Student: The target is the YprB ribonuclease H-like domain-containing protein from the Parcubacteria group: MNAIVLDLETEKEFREVGGKHNIHLLGISVVGIYEYAHDRFVAYERPEFGELEPLLVAADFLIGFNINHFDLPVLAPHVHFDVKSLRVLDLMGDVEKALGFRVSLDNLCQATLGARKSGNGLEALWWWRQGMKDKVREYCLSDVRLTRDLYEHGKNKGFILADTRDRGRVRIPVTWGAVLPEKKEIQGAYVQRSLI

The starting nanobody, numbered sequentially, is: QVKLEESGGGSVQTGGSLRLTCAASGRTSNLRVAGWFRQAPGKEREFVSGINLNTGRTGYADSVKGRFTISRDNAKNTVDLQMNSLKPEDTAIYYCAAVPITPGYVTKKPKWYWGQGTQVTVSS

Co-folded model of the target and the binder:
């Protein structure tokens, strides 16, 4: 499987750029990836994005958490290809579809894996501004690992868990173990695409 | 070791076409992703196109989408870039690059192999 798990850290927060409609102005400190083809965690800074772009466009699909609404819009001004052309499995999308609301990656990982995030995005922003690049890289790759591990659990078990305020711990069915069939027209029949 | 050699560069007028070829030799069986990059005078090298050598999946920079086509021939160990509707802003040195699968657990970034480049000049 030539899939890539992706997460990134920004140089600014939304307050600094005038709100969510200016997501393209946040900037990027680090893009972290896990490559299934190499079983490898790698972090890229902006001067290194030339080597990142061919990997992303050639990947079978990307895996991320809220990647469609955050990471890809943030990435878009810094790459030469259209990020909307990428095949994406957004784990948040499946969670929101099942629950009717969004939950954090930390919630899902704690409930499902017993794992906690090592920090938060504001801490990563602070470390970047202090020149503590190694901490930013470690934090970013830690989140990539959590995202990969959550995906693997859901793929293998058929579900993940979330802690909710009003119903306690709930089971979220997922179908991430399915091969993604190409949509084809064969004598008027279609095979529905599934990332599950 | 992998060696990459570009060919097919040259001069053409606006609206013309060129076909670049990247020939790979050596231990090519481990190559999984290849791409084309270009560097115009006074600019940084930029991504043009990429291809998965196993699946054939492709992607393009917005500036060339619809005009350029990347393709592979695994039997010949080549990756081609068909460039149509060329514009003066396409003038650059074009580089082929490829990355292998590195066996085992690796903590360093993957080693990319690069060709020496081929000049493409598009005149008005």
């Amino acid at each position: 499987m030539n899939a890539i798990v992706l997460d990134l850290e920004t140089e600014k927060e939304f307050r600094e750029v005038g709100g969510k409609h200016n997501i393209h102005l946040l900037g990027i400190s680090v893009v972290g990836i896990y490559e299934y083809a190499h079983d490898r965690f790698v972090a890229y800074e902006r001067p290194e994005f030339g080597e990142l772009e061919p990997l992303l466009v050639a990947a079978d699909f990307l895996i991320g958490f809220n990647i469609n609404h955050f990471d890809l819009p943030v990435l878009a001004p810094h790459v030469h290809f259209d990020v909307k052309s990428l095949r994406v499995l957004d784990l948040m999308g499946d969670v929101e579809k099942a629950l009717g609301f969004r939950v954090s990656l930390d919630n899902l990982c704690q409930a499902t894996l017993g794992a906690r995030k090592s920090g938060n995005g504001l801490e990563a922003l602070w470390w970047w501004r202090q020149g503590m690049k190694d901490k930013v890289r470690e934090y970013c790759l830690s989140d990539v690992r959590l995202t990969r591990d959550l995906y693997e659990h859901g793929k293998n078990k058929g579900f993940i868990l979330a802690d909710t305020r009003d119903r306690g711990r709930v089971r979220i069915p997922v179908t991430w173990g399915a091969v993604l069939p190409e949509k084809k027209e064969i004598q008027g029949a279609y095979v529905q695409r599934s990332l599950i | 070791q992998v060696k990459l050699e570009e060919s097919g560069g040259g001069s053409v007028q606006t609206g013309g076409s060129l076909r670049l070829t990247c020939a790979a030799s050596g231990r090519t069986s481990n190559l999984r992703v290849a791409g084309w990059f270009r560097q115009a005078p006074g600019k940084e090298r930029e991504f043009v196109s990429g291809i998965n050598l196993n699946t054939g999946r492709t992607g393009y920079a917005d500036s060339v989408k619809g005009r350029f086509t990347i393709s592979r021939d695994n039997a010949k160990n080549t990756v081609d870039l068909q460039m149509n509707s060329l514009k003066p802003e396409d003038t650059a040195i074009y580089y082929c690059a490829a990355v292998p699968i590195t066996p085992g657990y690796v903590t360093k970034k993957p080693k990319w192999y690069w060709g020496q480049g081929t000049q493409v000049t598009v005149s008005s």

Tutor: All structures and outcomes here are computational predictions, not measurements.

Student: What does Pro103Arg + Tyr105His do in the binder's CDR3?

Tutor: It is predicted to strengthen binding and becomes the working design. Position 103 has no stable contact either way, while 105 goes from grazing target Asp39 to grazing Arg40. These contacts don't explain the gain.

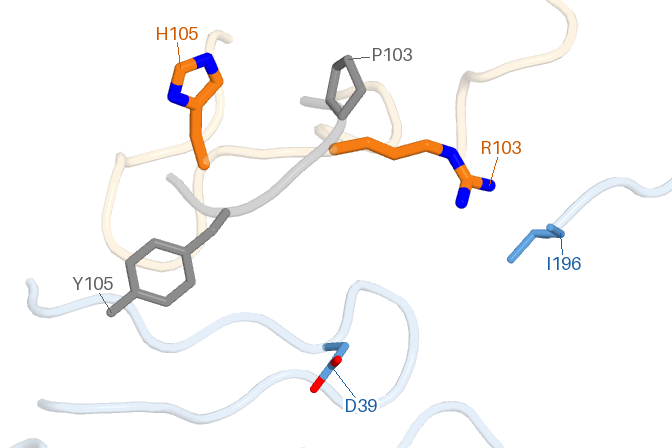
Pro103Arg + Tyr105His with target Asp39 and Ile196, showing old side chains in gray, new ones in orange and target residues in blue. Here and below, any dashes link polar atoms that lie close in one sampled model; the text goes by what most predictions agree on, which may be fewer bonds.

Student: And Val106Thr + Pro110Thr?

Tutor: This variant is a poorer predicted binder. Pro110 rests against target Arg40 and Val42, whereas threonine only hydrogen-bonds to Arg40; position 106 stays peripheral. Lost packing may outweigh the polar contacts gained here and elsewhere.

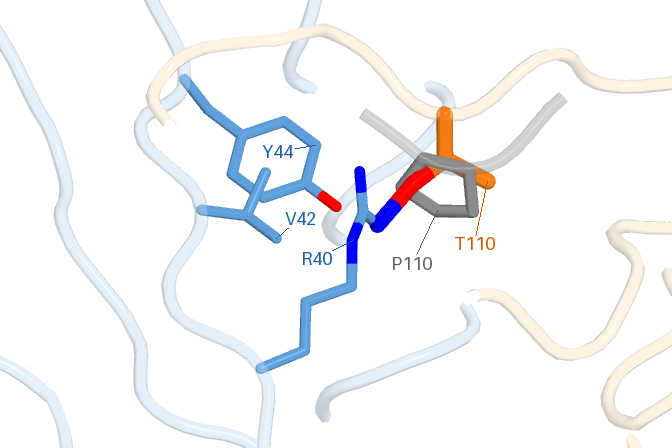
Pro110Thr with target Arg40, Val42 and Tyr44.

Student: What about Gly59Ile + Ile101Ser?

Tutor: Predicted binding weakens sharply, and the nanobody cannot be reliably placed. In the working design, Gly59 in CDR2 skims target Val57, and Ile101 lies against target His38. Crowding at 59 or lost packing at 101 could be responsible.

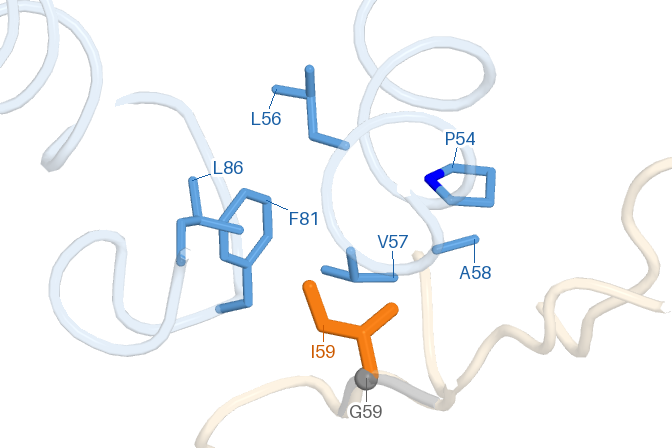
Gly59Ile overlaid on the earlier pose, with target Pro54, Val57 and Phe81.

Student: How does Arg103Tyr + Lys108Leu fare?

Tutor: It is predicted to weaken binding. Position 103 still lacks a steady partner, and 108 keeps a faint contact with target Arg40 while losing one with Val42. Such small differences leave the cause unclear.

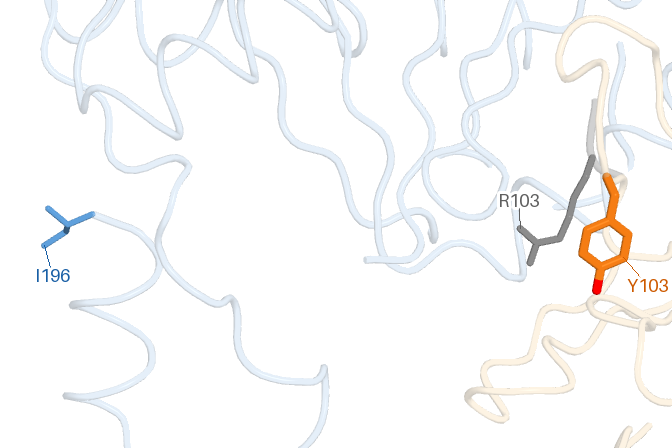
Arg103Tyr with target Ile196.

Student: And Thr55Lys + Arg103Val?

Tutor: Predicted binding is essentially unchanged, so neither mutation is kept. Thr55 only brushes target Asp60 and Lys183, while lysine forms a salt bridge with Asp60; Val103 remains unengaged. An added charge pair need not improve a design, perhaps because pairing costs both charges some hydration.

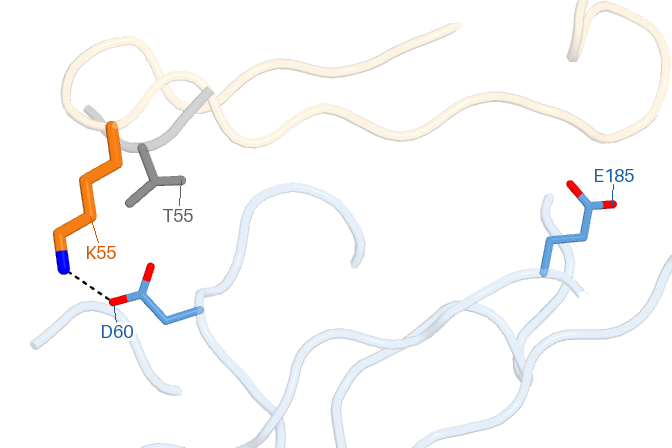
Thr55Lys with target Asp60 and Glu185.

Student: What comes of Leu53Trp + Gly59Asp?

Tutor: A far poorer predicted binder, with no dependable placement. Leu53 has no stable contact to lose, while Gly59 sits by target Val57. Both variants replacing this glycine fare badly, suggesting little room there, though each carries a second mutation.

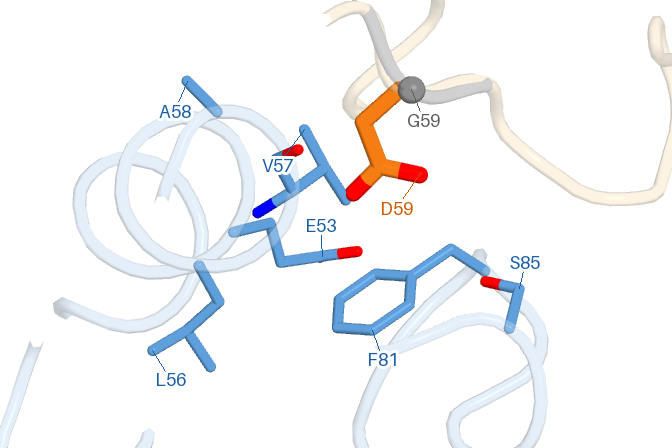
Gly59Asp overlaid on the earlier pose, with target Glu53, Val57 and Phe81.

Student: What about Thr102Ser + Val106Thr?

Tutor: Predicted binding holds level, and the working design stays. Serine preserves the hydrogen bond from 102 to target Arg40, so threonine's methyl seems dispensable. Position 106 still grazes target Arg40 and Phe41, and now Val42.

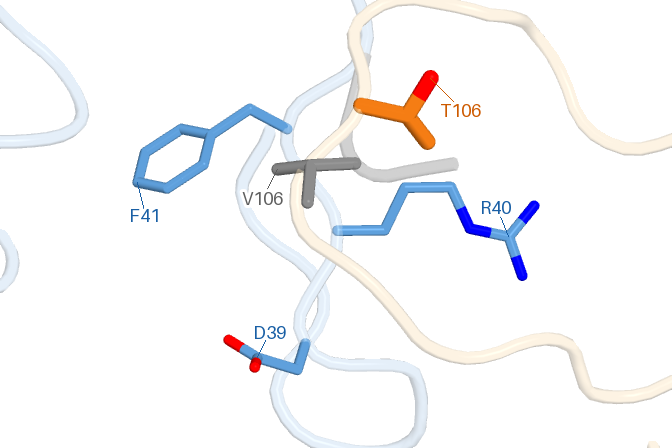
Val106Thr with target Asp39, Arg40 and Phe41.

Student: And Val33Ala + Asn52Asp?

Tutor: They are predicted to weaken binding greatly, leaving the pose uncertain. Val33 in CDR1 nestles against Pro54, Leu55 and Ala58 on a target helix, and Asn52 hydrogen-bonds to that alanine's backbone. Shrinking 33 probably sacrifices hydrophobic packing, while aspartate lacks asparagine's hydrogen-bond donor. Either could matter.

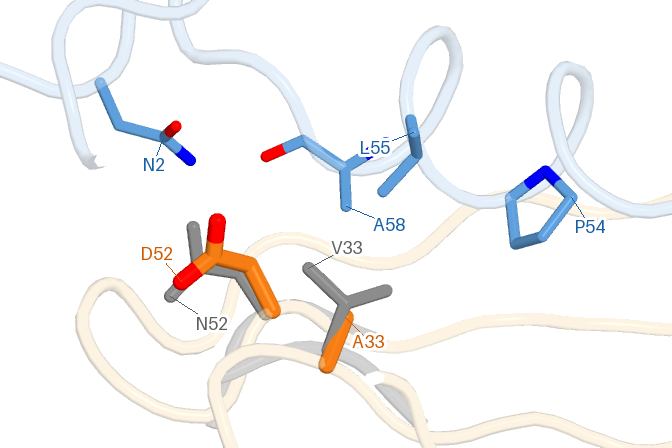
Val33Ala + Asn52Asp overlaid on the earlier pose, with target Pro54, Leu55 and Ala58.

Student: How about Val33Phe + Pro110Leu?

Tutor: This is a much poorer predicted binder, without a trustworthy pose. Larger side chains may not fit where Val33 meets the target helix and Pro110 meets the target strand at Arg40 and Val42. Shape seems to matter alongside hydrophobicity.

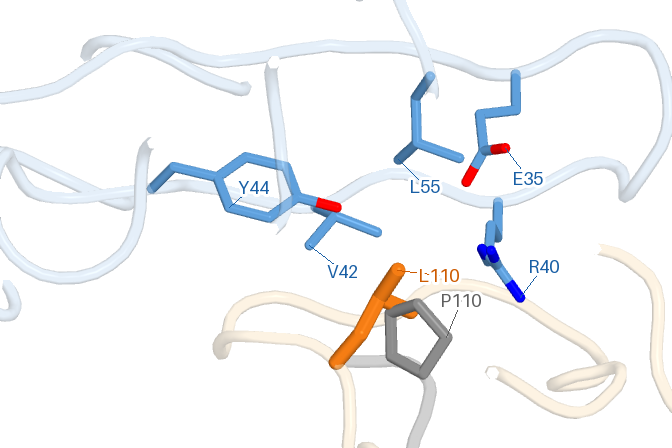
Pro110Leu with target Arg40, Val42 and Tyr44.

Student: What does Thr55Val + Arg57Lys do?

Tutor: It makes little difference to predicted binding and is not kept. Like arginine, Lys57 contacts target Ala58 and hydrogen-bonds to the Ala59 backbone. It loses contact with target Asp60 and Arg87, and binder Asn52 loses its hydrogen bond, but less repulsion from Arg87 may compensate. Val55 still brushes Asp60.

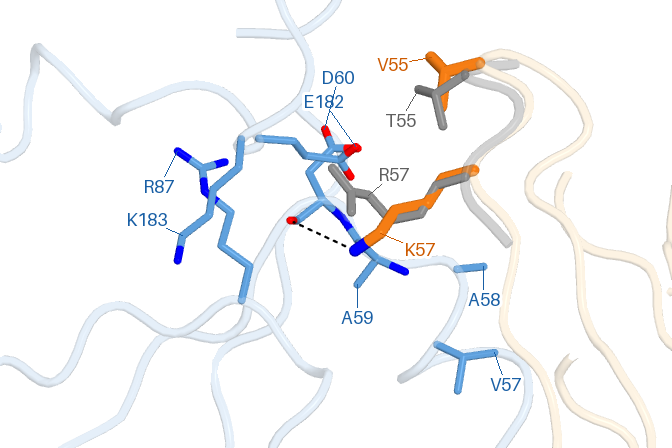
Thr55Val + Arg57Lys with target Ala58, Ala59, Asp60 and Arg87.

Student: And Val106Thr + Lys109Glu?

Tutor: Predicted binding is far weaker, and no reliable pose emerges. Lys109 lies against target Val42 and forms a salt bridge with Glu48, which glutamate would probably repel. Since Val106Thr also appears in a neutral variant, the charge reversal is the likelier cause.

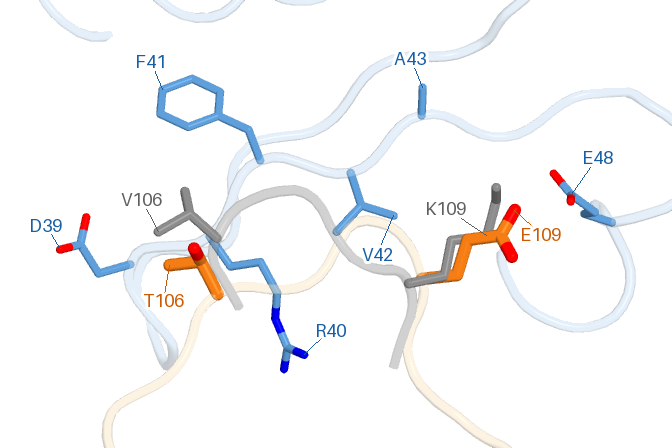
Val106Thr + Lys109Glu with target Arg40, Val42 and Glu48.

Student: What about Asn54Arg + Val99Thr?

Tutor: It is a comparable predicted binder, so the working design stands. Position 54 loses a glancing contact with target Ile196, and 99 keeps one with target Leu55. Neither appears to contribute much.

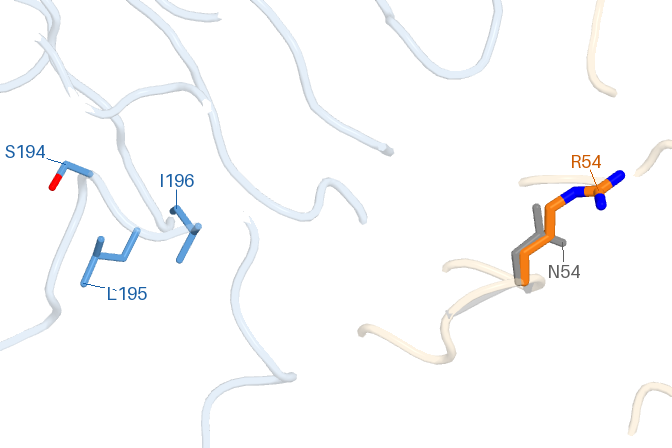
Asn54Arg with target Ser194, Leu195 and Ile196.

Student: And Asn54Met + Arg57Ser?

Tutor: This pair is predicted to weaken binding severely. Ser57 merely skims target Ala58 and Asp60, losing arginine's packing and its hydrogen bond to the Ala59 backbone. Met54 loses touch with target Ile196, but so does the tolerated Arg54, which points toward the shortening at 57.

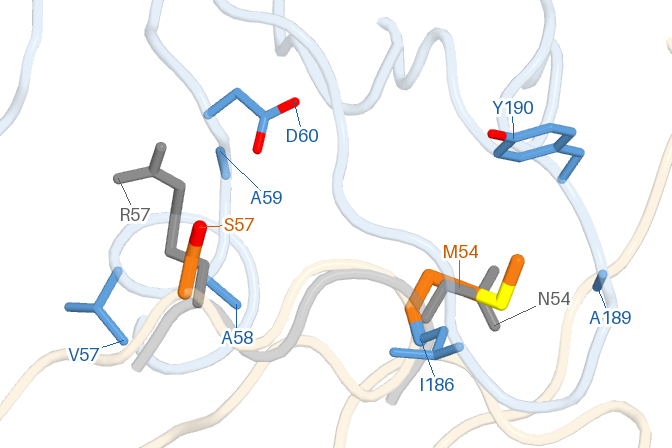
Asn54Met + Arg57Ser with target Ala58, Ala59 and Asp60.

Student: How does Arg32His + Val106Asp fare?

Tutor: It is a better predicted binder and becomes the working design. Arg32 contacts target Asn2, Ala37 and His38; histidine retains only a hydrogen bond to His38. Asp106 lightly touches target Arg40 and Phe41, as valine does, plus Val42. Its negative charge may suit Arg40, but no salt bridge appears, and the contacts don't settle which mutation helps.

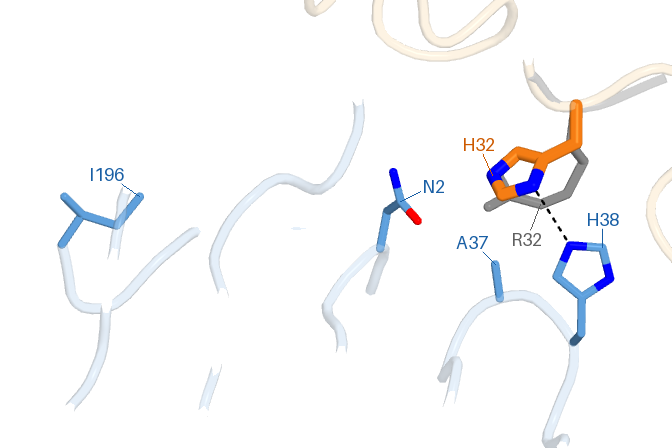
Arg32His with target Asn2, Ala37 and His38.

Student: What about Thr102Pro + Thr107Glu?

Tutor: Predicted binding weakens, and the pose shifts. Proline, lacking a hydroxyl and a backbone NH, trades Thr102's hydrogen bonds to target His38 and Arg40 for packing. Position 107 goes from grazing target Phe41 and Val42 to a backbone hydrogen bond with Arg40, while binder Pro110 loses its packing there. The losses plausibly outweigh the gains.

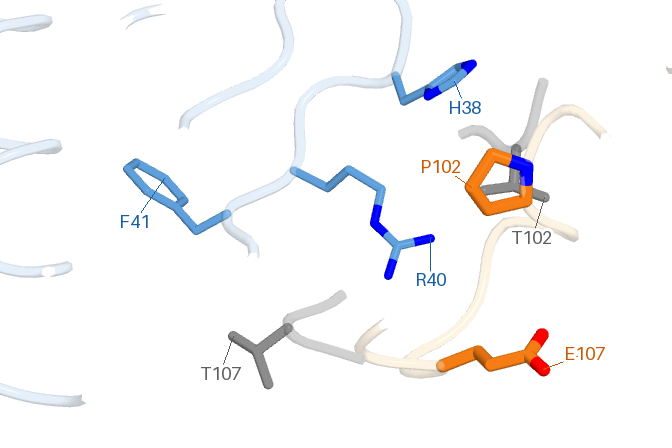
Thr102Pro + Thr107Glu with target His38, Arg40 and Phe41.

Student: Which design is best overall?

Tutor: The one carrying Arg32His + Pro103Arg + Tyr105His + Val106Asp is a far better predicted binder than the start, with a confidently modelled interface. Its sequence is: QVKLEESGGGSVQTGGSLRLTCAASGRTSNLHVAGWFRQAPGKEREFVSGINLNTGRTGYADSVKGRFTISRDNAKNTVDLQMNSLKPEDTAIYYCAAVPITRGHDTKKPKWYWGQGTQVTVSS

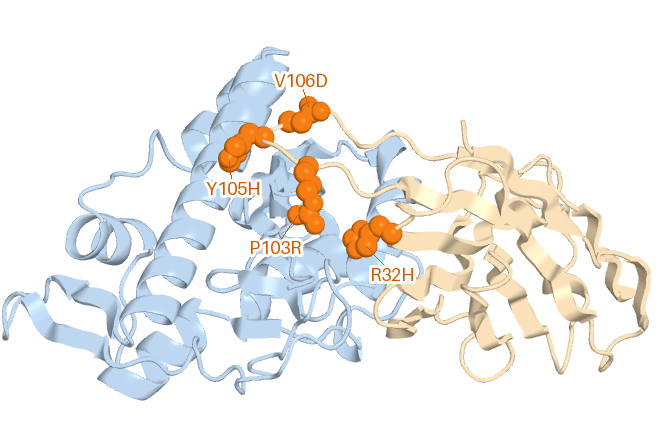
The final complex, with the target pale blue, the binder pale orange and mutated side chains as orange spheres.

Student: So what does this target want from a binder?

Tutor: The predictions favor hydrophobic cover for the target helix around Pro54: valine at binder position 33, with the aromatic Phe37, Phe47 and Trp112, though those three are never varied. Binder Asp62, also unvaried, pairs its backbone with target His80.

In CDR3, they favor a positive Lys109 facing target Glu48, a compact Pro110 against target Arg40, a small hydroxyl side chain at 102 for that same arginine, and nonpolar Ile101 on target His38. In CDR2, they favor Asn52 beside target Ala58 and a long arginine or lysine at 57 reaching the target backbone. His32 with Asp106, and Arg103 with His105, help as pairs for uncertain reasons.

Because the mutations all come in pairs, individual lessons remain inferences, but the predictions argue against replacing the binder's Gly59 or Pro110, resizing Val33, shortening 57 to serine, putting proline at 102 or reversing the charge at 109.